# Nanobody variants against DNA-directed RNA polymerase subunit sigma

The target is DNA-directed RNA polymerase subunit sigma: MQATIPGDQQDKHSQIELAVERVKAGEQQAYEIIIRQFERQMYTYCFYILKNHEATEDAVQDIFIRAYENLHQYSRQTSFSAWLYKMAYHHLMNIKKKHSRWLRLVQQVKEQDPIVQVSPYKSVIEELLTYLTPEERHILLLKAVEQYSFEEISNIMGLKSATIRKKYERLRRKLLDHRSKGGLVNGQTPNTTL

The starting nanobody, numbered sequentially along its chain, is: QLQLVESGGGLVQAGGSLRLSCTASGFGFGLGWFRQGPGKEREFVASISVLLGRTYYADSVKGRFTISRDNAKNTLYLQMNSLKSEDTAVYYCAAALRRSRAYARLPEQYNYWGKGTRVTVSS

Computed backbone of the complex, before any changes:
């Protein structure tokens, strides 16, 4: 969870940690504070992986339910957001694994819902993801969109931080090579900037 | 323990409107309305997910009923418009603490129930 103003993010981080303690103490309504803080970004993360609105809604709910049921296992050695995203990552990996084995039987003709939201990051990120392996997609989303450190991503994905850093640099190079060729086809130089 | 208290039932003429309320004293991931007409089994009316606010409706009420939630008051509403005699029933508020689907439609998927509020639609 990164923000433009460190003091604001530290206050929100402290607010989330307080909400966790309130839920552990039996104040179950405090869990809604946690849900409101993370539900939109969690939906976006899951949707970029699953690309199906109904599957995404189910995944997001399962992740928050599982986090609620396992809240006693959370310690402040990591941020709550990183702990929650570790749970999300494993849940998504299990879904993709099951779908790979099973959906070939069903012919995989189920159409994805149309994109409901218009977001600059959503549109650009979706295009970039088409060039990436499943593992690279998680690394890109966690690093570039969710702005976790390589150490946090290491904890989330269970890979060494140096490995994550190397894979991130490789995927960036891959994406830059694709953007360069795409730009030549269009014939229009982007004004700028990155 | 999660407690649910319904209110707002009553007698209304066909074509009329009524708004039901349900106040919850705890947290649940899914909230819904069910109804039971005379001599019938309890049937799904509408549900709302606490996550993302998605709503789901039985075909028989779609377009006429609207489910909503006031997060600050932990209160669930059911706005019922264009009421028909077939809508006569006891309406129950329900909550699921642990369910596998955001849009559960079966009574067995809900762990907590209110006492119900009676709605009678006269011709």
């Amino acid at each position: 969870m990164q923000a433009t103003i460190p003091g604001d993010q530290q206050d929100k981080h402290s607010q989330i940690e307080l909400a966790v303690e309130r839920v552990k103490a039996g104040e179950q309504q405090a869990y809604e504070i946690i849900i409101r803080q993370f539900e939109r970004q969690m939906y976006t993360y899951c949707f970029y992986i699953l690309k199906n609105h109904e599957a995404t809604e189910d995944a997001v709910q399962d992740i928050f339910i599982r986090a609620y049921e396992n809240l006693h296992q959370y310690s402040r050695q990591t941020s709550f957001s990183a702990w929650l995203y570790k749970m999300a990552y494993h849940h998504l990996m299990n879904i993709k694994k099951k779908h790979s084995r099973w959906l070939r039987l069903v012919q995989q003709v189920k159409e994805q819902d149309p994109i409901v939201q218009v977001s600059p990051y959503k549109s650009v990120i979706e295009e970039l993801l088409t060039y990436l392996t499943p593992e690279e997609r998680h690394i890109l989303l966690l690093k570039a969109v969710e702005q976790y450190s390589f150490e946090e991503i290491s904890n989330i994905m269970g890979l060494k931080s140096a490995t994550i850093r190397k894979k991130y640099e490789r995927l960036r190079r891959k994406l830059l090579d694709h953007r360069s060729k795409g730009g030549l086809v269009n014939g229009q130089t982007p004004n700028t900037t990155l | 323990q999660l407690q649910l208290v319904e209110s707002g039932g009553g007698l209304v003429q066909a074509g009329g409107s009524l708004r039901l309320s349900c106040t919850a004293s705890g947290f649940g991931f899914g909230l819904g309305w069910f109804r039971q007409g005379p001599g019938k089994e309890r049937e799904f009316v509408a549900s709302i997910s606490v996550l993302l606010g998605r709503t789901y409706y039985a075909d028989s009420v779609k377009g006429r009923f609207t489910i909503s939630r006031d997060n600050a008051k932990n209160t669930l509403y059911l706005q019922m418009n264009s009421l028909k005699s077939e809508d006569t029933a006891v309406y129950y508020c329900a909550a699921a603490l642990r369910r596998s689907r955001a849009y559960a439609r079966l009574p067995e998927q809900y762990n907590y129930w209110g006492k119900g509020t009676r709605v009678t639609v006269s011709s």

Every structure here is predicted, and every binding outcome is computed from those structures rather than measured.

## The hydrophobic patch and its surroundings

The first mutant changes binder valine 50 to aspartate and severely underperforms the starting design in silico. Val50 makes a backbone hydrogen bond to target Arg36, whereas the mutant has no reliable docked position. Repulsion from nearby target Glu32 is a plausible cause. The starting design remains the current lead.

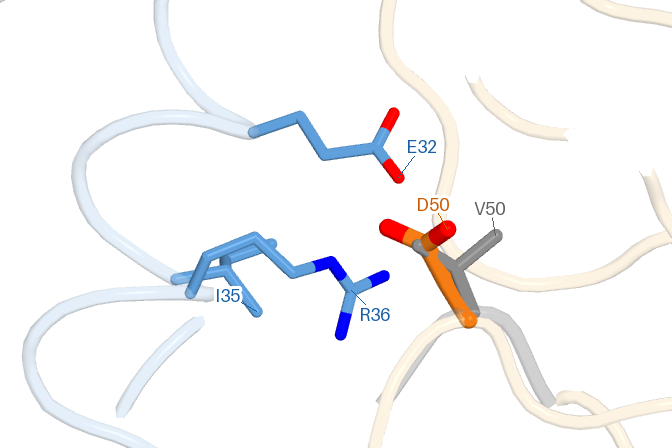
Valine 50 (gray) to aspartate (orange), overlaid on the earlier design's pose, with target Glu32, Ile35 and Arg36 (blue). Each close-up shows one of several predicted models, with close polar atoms joined by dashes; the text follows the consensus of the predictions, so the two can differ.

Changing binder alanine 102 to phenylalanine leaves predicted affinity about the same. Ala102 only grazes target Gln61, while Phe102 rests against it and adds a backbone hydrogen bond. Loss of the salt bridge between binder Arg101 and target Asp58 may offset the gains, and the substitution is not kept.

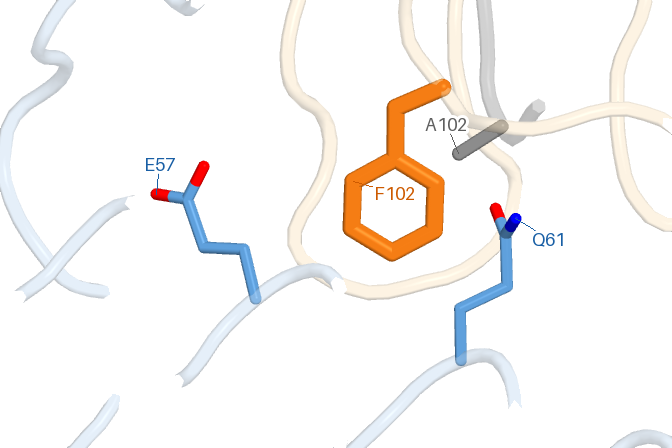
Alanine 102 to phenylalanine, with target Glu57 and Gln61.

The substitution of binder phenylalanine 29 to tyrosine is expected to reduce affinity. Phe29 nestles among target Tyr31, Phe64, Ile65 and Tyr68, but the mutant cannot be placed confidently. Tyrosine adds only a hydroxyl, which may be costly to bury among these hydrophobic groups.

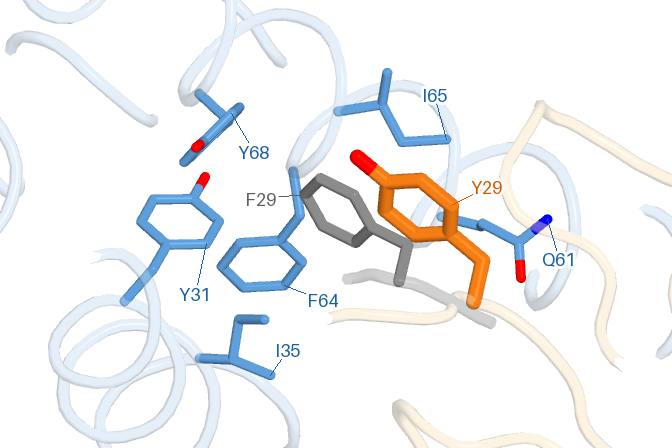
Phenylalanine 29 to tyrosine, with target Tyr31, Phe64, Ile65 and Tyr68.

With binder valine 50 changed to tryptophan, the design underperforms in silico. No dependable complex emerges, so the fate of the backbone bond to target Arg36 is unclear. The broad indole ring may be too bulky for this position.

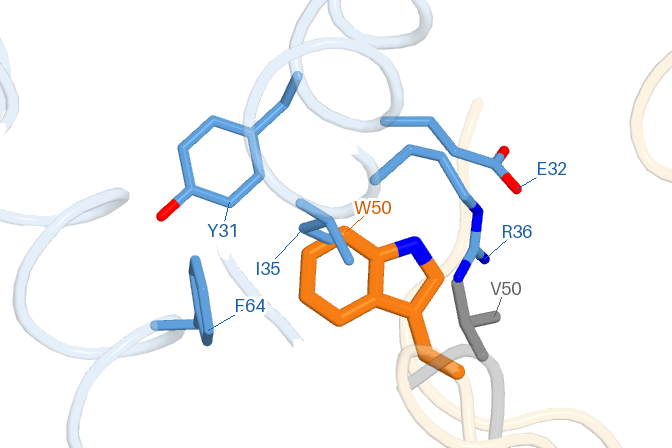
Valine 50 to tryptophan, overlaid on the earlier design's pose, with target Glu32, Ile35 and Arg36.

Trimming binder phenylalanine 27 to alanine is expected to reduce affinity sharply. The ring lies against target Gln28, Tyr31 and Ile35, and without it the binding geometry becomes uncertain. A methyl group presumably covers too little of this surface.

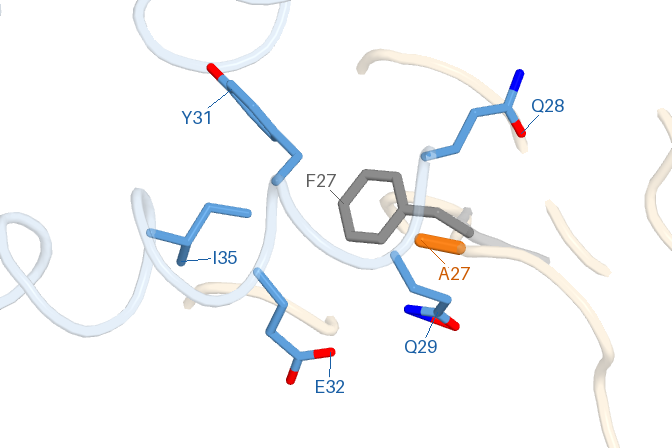
Phenylalanine 27 to alanine, overlaid on the earlier design's pose, with target Gln28, Tyr31 and Ile35.

The mutant taking binder leucine 51 to valine outperforms the current lead by a wide margin in silico. Both side chains touch target Ile35, Val60, Gln61 and Phe64, so the visible difference lies with their neighbors. Binder Ser49 gains a hydrogen bond to target Gln61, while binder Val50 and Leu52 now reach target Glu32 and Glu57, respectively. The shorter, β-branched valine may let the whole segment settle closer. This mutant becomes the current lead.

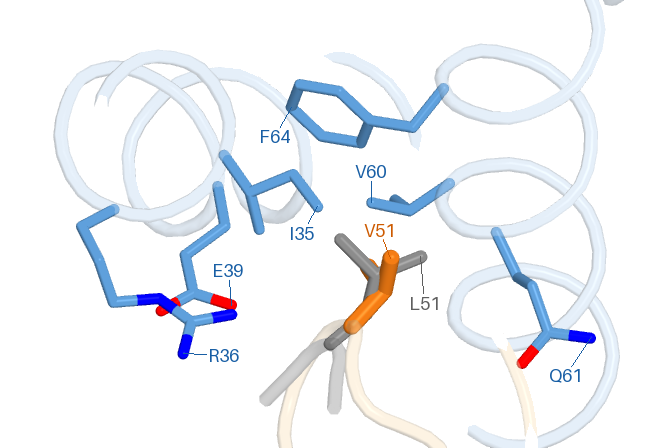
Leucine 51 to valine, with target Ile35, Val60, Gln61 and Phe64.

## The acidic rim and target Gln61

Changing binder arginine 98 to glycine makes little difference in silico. Arg98 contacts target Ile65 and forms a salt bridge with target Glu69, both nearly out of glycine's reach. Binder Arg99 takes over the bridge and binder Arg101 pairs with target Asp62, suggesting that neighboring arginines can compensate. The current lead keeps Arg98.

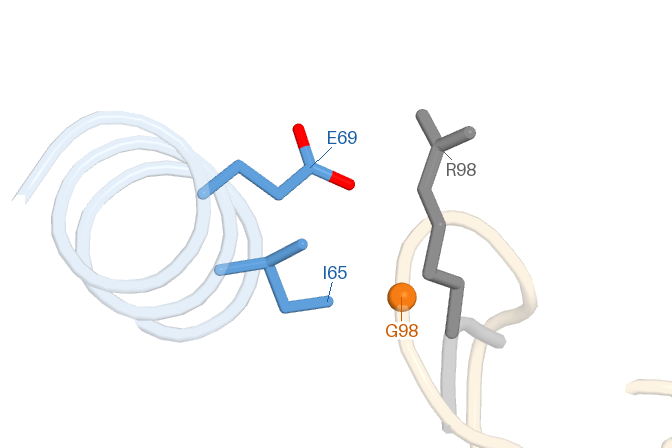
Arginine 98 to glycine, with target Ile65 and Glu69.

When binder leucine 52 goes to lysine, a large reduction in affinity is expected. Leu52 makes a backbone hydrogen bond to target Glu39 and fits against target Glu39, Tyr43, Glu57 and Val60. The lysine mutant finds no convincing placement despite the nearby acids, perhaps because its slender chain and compact charge replace that packing poorly.

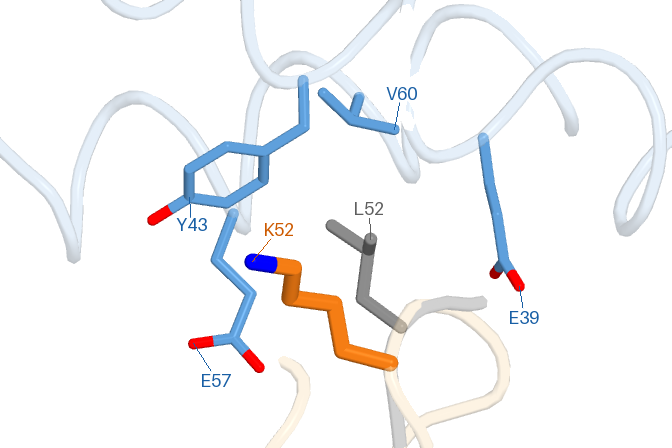
Leucine 52 to lysine, with target Glu39, Tyr43, Glu57 and Val60.

A change of binder leucine 52 to glycine underperforms in silico. The backbone bond to target Glu39 survives, but the side-chain packing disappears, as does the contact between binder Val50 and target Glu32. The backbone bond alone appears insufficient.

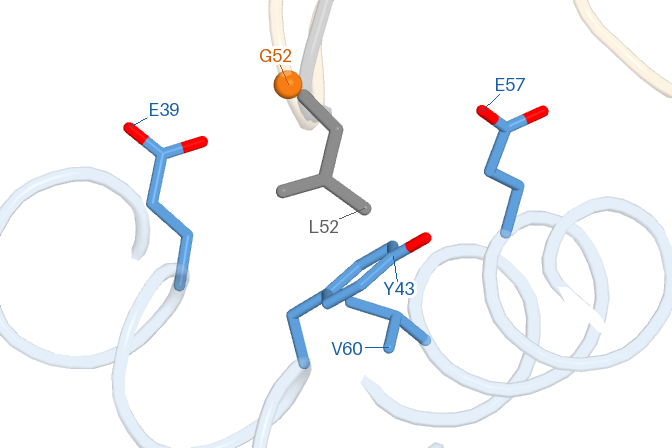
Leucine 52 to glycine, with target Glu39, Tyr43, Glu57 and Val60.

Switching binder arginine 99 to glutamate is expected to enhance affinity. Glu99 retains the backbone hydrogen bond to target Gln61 and also bonds to it through the side chain, a natural role for a carboxylate beside an amide. Binder Arg54 gains a salt bridge to target Asp58 as well. These gains may explain why a negative charge is favored on so acidic a surface. The current lead now carries Val51 and Glu99.

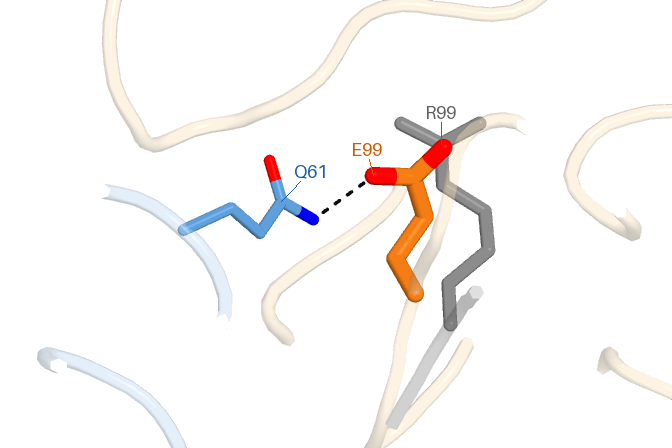
Arginine 99 to glutamate, with target Gln61.

## Around target Tyr31 and Glu32

The mutant converting binder phenylalanine 29 to leucine underperforms in silico. Where the ring spans target Tyr31, Phe64, Ile65 and Tyr68, leucine reaches only Ile65. Together with the tyrosine result, this suggests a site that prefers a broad aromatic surface without a polar tip.

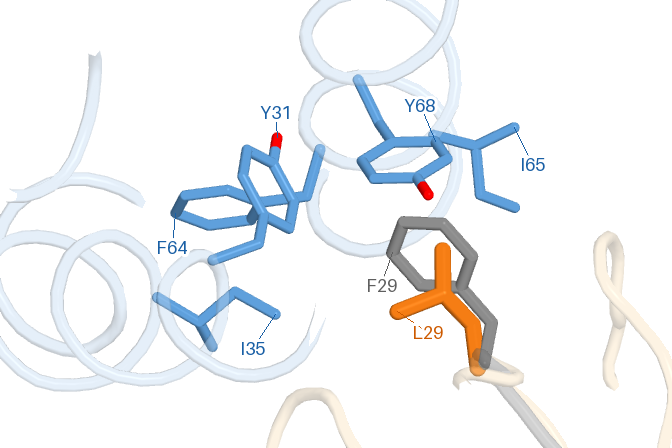
Phenylalanine 29 to leucine, with target Tyr31, Phe64, Ile65 and Tyr68.

Taking binder valine 50 to lysine roughly matches the current lead in silico. Lysine preserves the contact with target Glu32 and adds a salt bridge, whose benefit may be canceled by the cost of shedding water. Its flexibility and positive charge could explain why it is tolerated where tryptophan and aspartate, tried on the starting design, are not. Val50 stays.

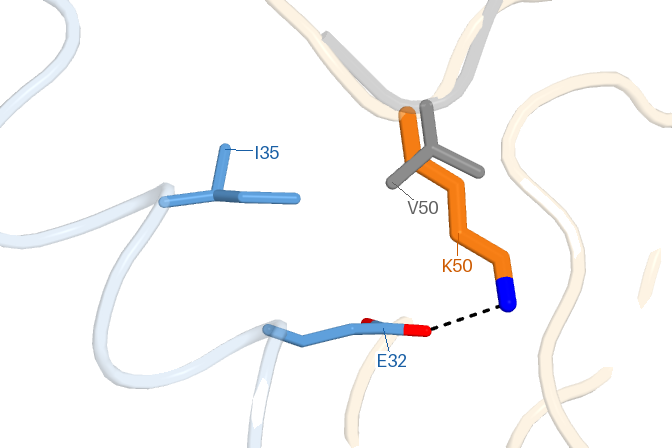
Valine 50 to lysine, with target Glu32 and Ile35.

## Target Glu57, Gln61 and the periphery

Changing binder leucine 52 to histidine is expected to reduce affinity. His52 touches target Glu57 and hydrogen-bonds to target Gln61, but gives up target Glu39, Tyr43 and Val60. Binder Val51 also loses target Val60, so the polar ring probably shifts the loop.

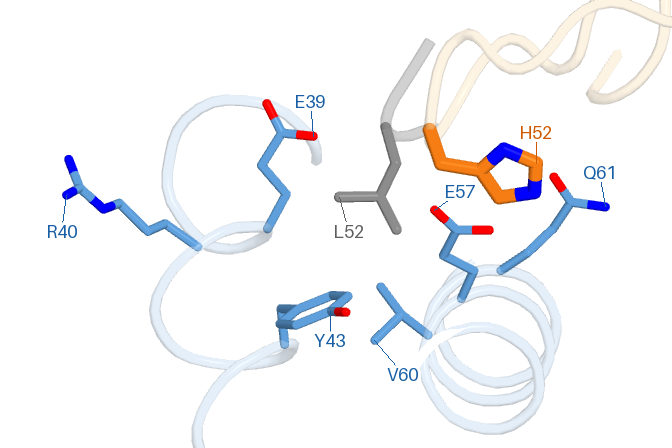
Leucine 52 to histidine, with target Glu39, Tyr43, Glu57 and Gln61.

For binder glutamine 109 to arginine, predicted affinity is essentially unchanged. Neither residue makes a lasting contact with the target, and added positive charge alone seems to offer nothing. The substitution is dropped.

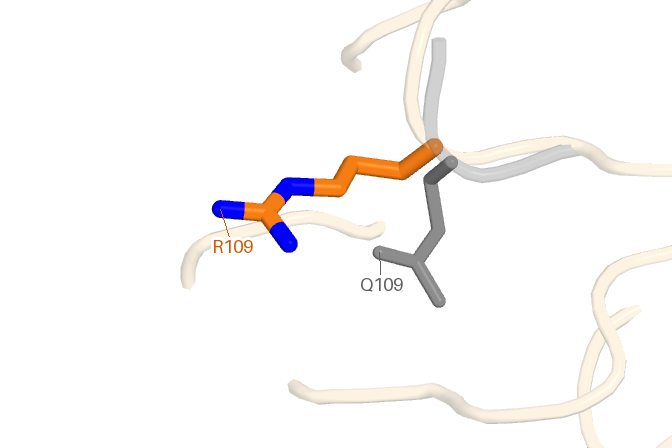
Glutamine 109 to arginine, with no target residue close enough to draw.

With binder leucine 52 changed to arginine, the mutant performs on a par with the current lead in silico. Arg52 still lies against target Glu39, Tyr43, Glu57 and Val60 and forms salt bridges with both glutamates, although the backbone bond to Glu39 and some neighboring packing are lost. Its flat guanidinium group may cover this site in a way that lysine cannot. Leu52 is retained.

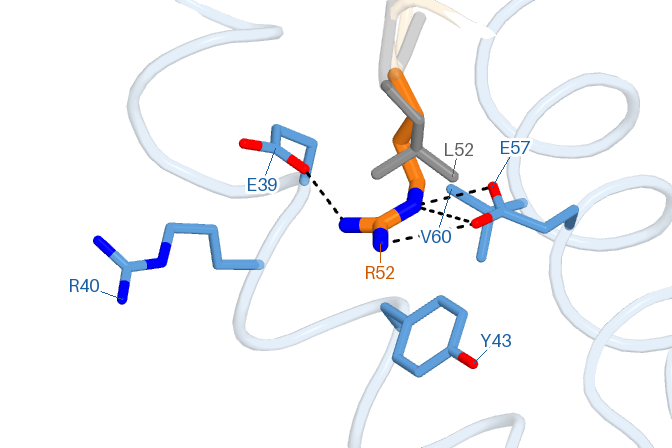
Leucine 52 to arginine, with target Glu39, Tyr43, Glu57 and Val60.

The substitution of binder leucine 52 to glutamine underperforms in silico. Of leucine's partners only target Glu57 remains, and binder Arg54 loses its bridge to target Asp58. Similar size apparently does not make up for lost nonpolar surface.

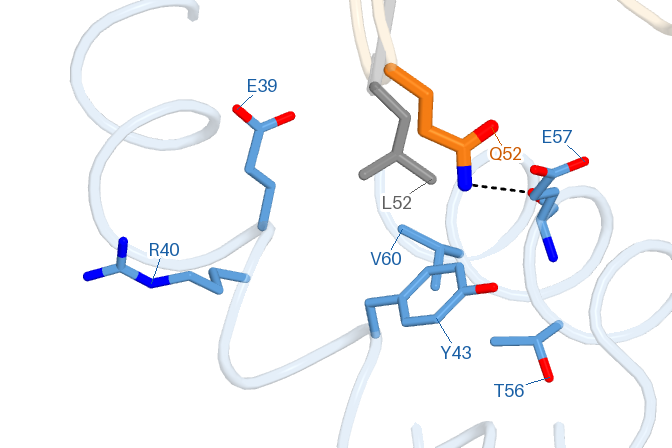
Leucine 52 to glutamine, with target Glu39, Tyr43, Glu57 and Val60.

Converting binder arginine 54 to tyrosine is expected to leave affinity much as it is. Tyrosine stays against target Glu57 but forfeits the salt bridges to it and to target Asp58. New contacts from binder Tyr56 and Arg101 to target Glu57 may compensate. The current lead keeps Arg54.

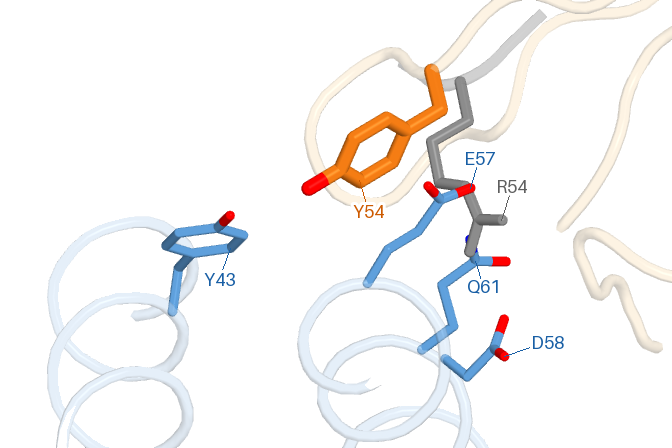
Arginine 54 to tyrosine, with target Tyr43, Glu57, Asp58 and Gln61.

When binder serine 49 goes to glycine, reduced affinity is expected. The hydrogen bond to target Gln61 vanishes, and binder Phe27, Val50 and Val51 each lose some packing. Because the Tyr54 mutant loses the same bond without a net penalty, glycine's flexibility may also contribute. Ser49 stays.

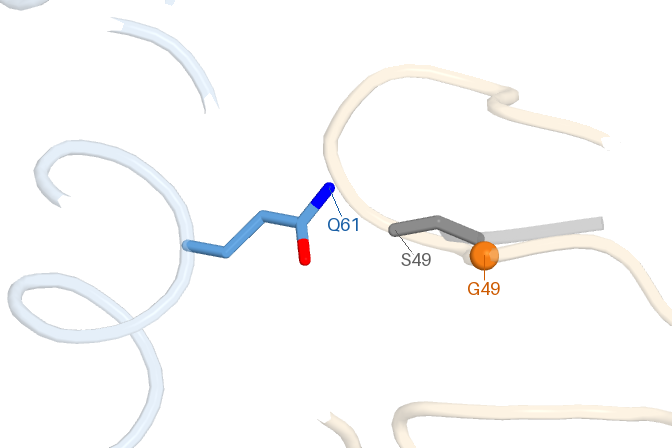
Serine 49 to glycine, with target Gln61.

## The interface as a whole

The best design in the series combines leucine 51 to valine with arginine 99 to glutamate. It far outperforms the starting nanobody in silico, and its interface is predicted with moderate confidence.

Its sequence is: QLQLVESGGGLVQAGGSLRLSCTASGFGFGLGWFRQGPGKEREFVASISVVLGRTYYADSVKGRFTISRDNAKNTLYLQMNSLKSEDTAVYYCAAALRESRAYARLPEQYNYWGKGTRVTVSS

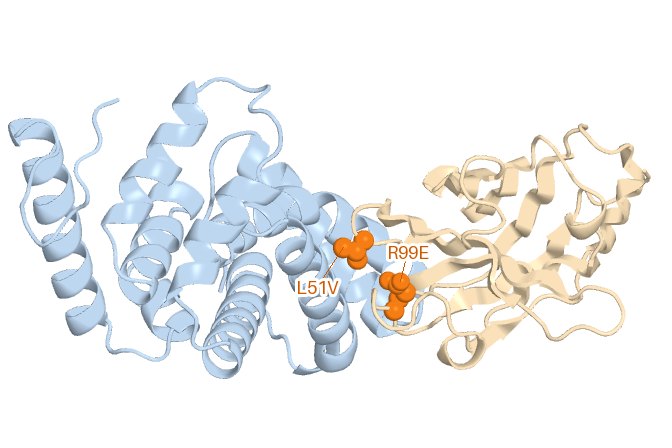
The final complex, with the target pale blue, the binder pale orange, and the substituted Val51 and Glu99 side chains as orange spheres.

On this helical target, the predictions favor a closely fitted hydrophobic center. Binder positions 27 and 29 suit phenylalanine, together covering target Tyr31, Ile35, Phe64, Ile65 and Tyr68, and position 51 prefers compact valine to leucine. Position 52 needs a side chain that spans target Glu39, Tyr43, Glu57 and Val60, as leucine and arginine both do.

Around that center, the predictions favor hydrogen bonds to target Gln61 from binder Ser49 and Glu99. Binder arginines 54, 69, 98 and 101 pair with the target's acids, but those at 54 and 98 are individually replaceable, and new salt bridges at 50 or 52 bring no net predicted gain. The choices to avoid in the binder, judging by these models, are alanine at 27, tyrosine or leucine at 29, glycine at 49, aspartate or tryptophan at 50, and lysine, glycine, histidine or glutamine at 52.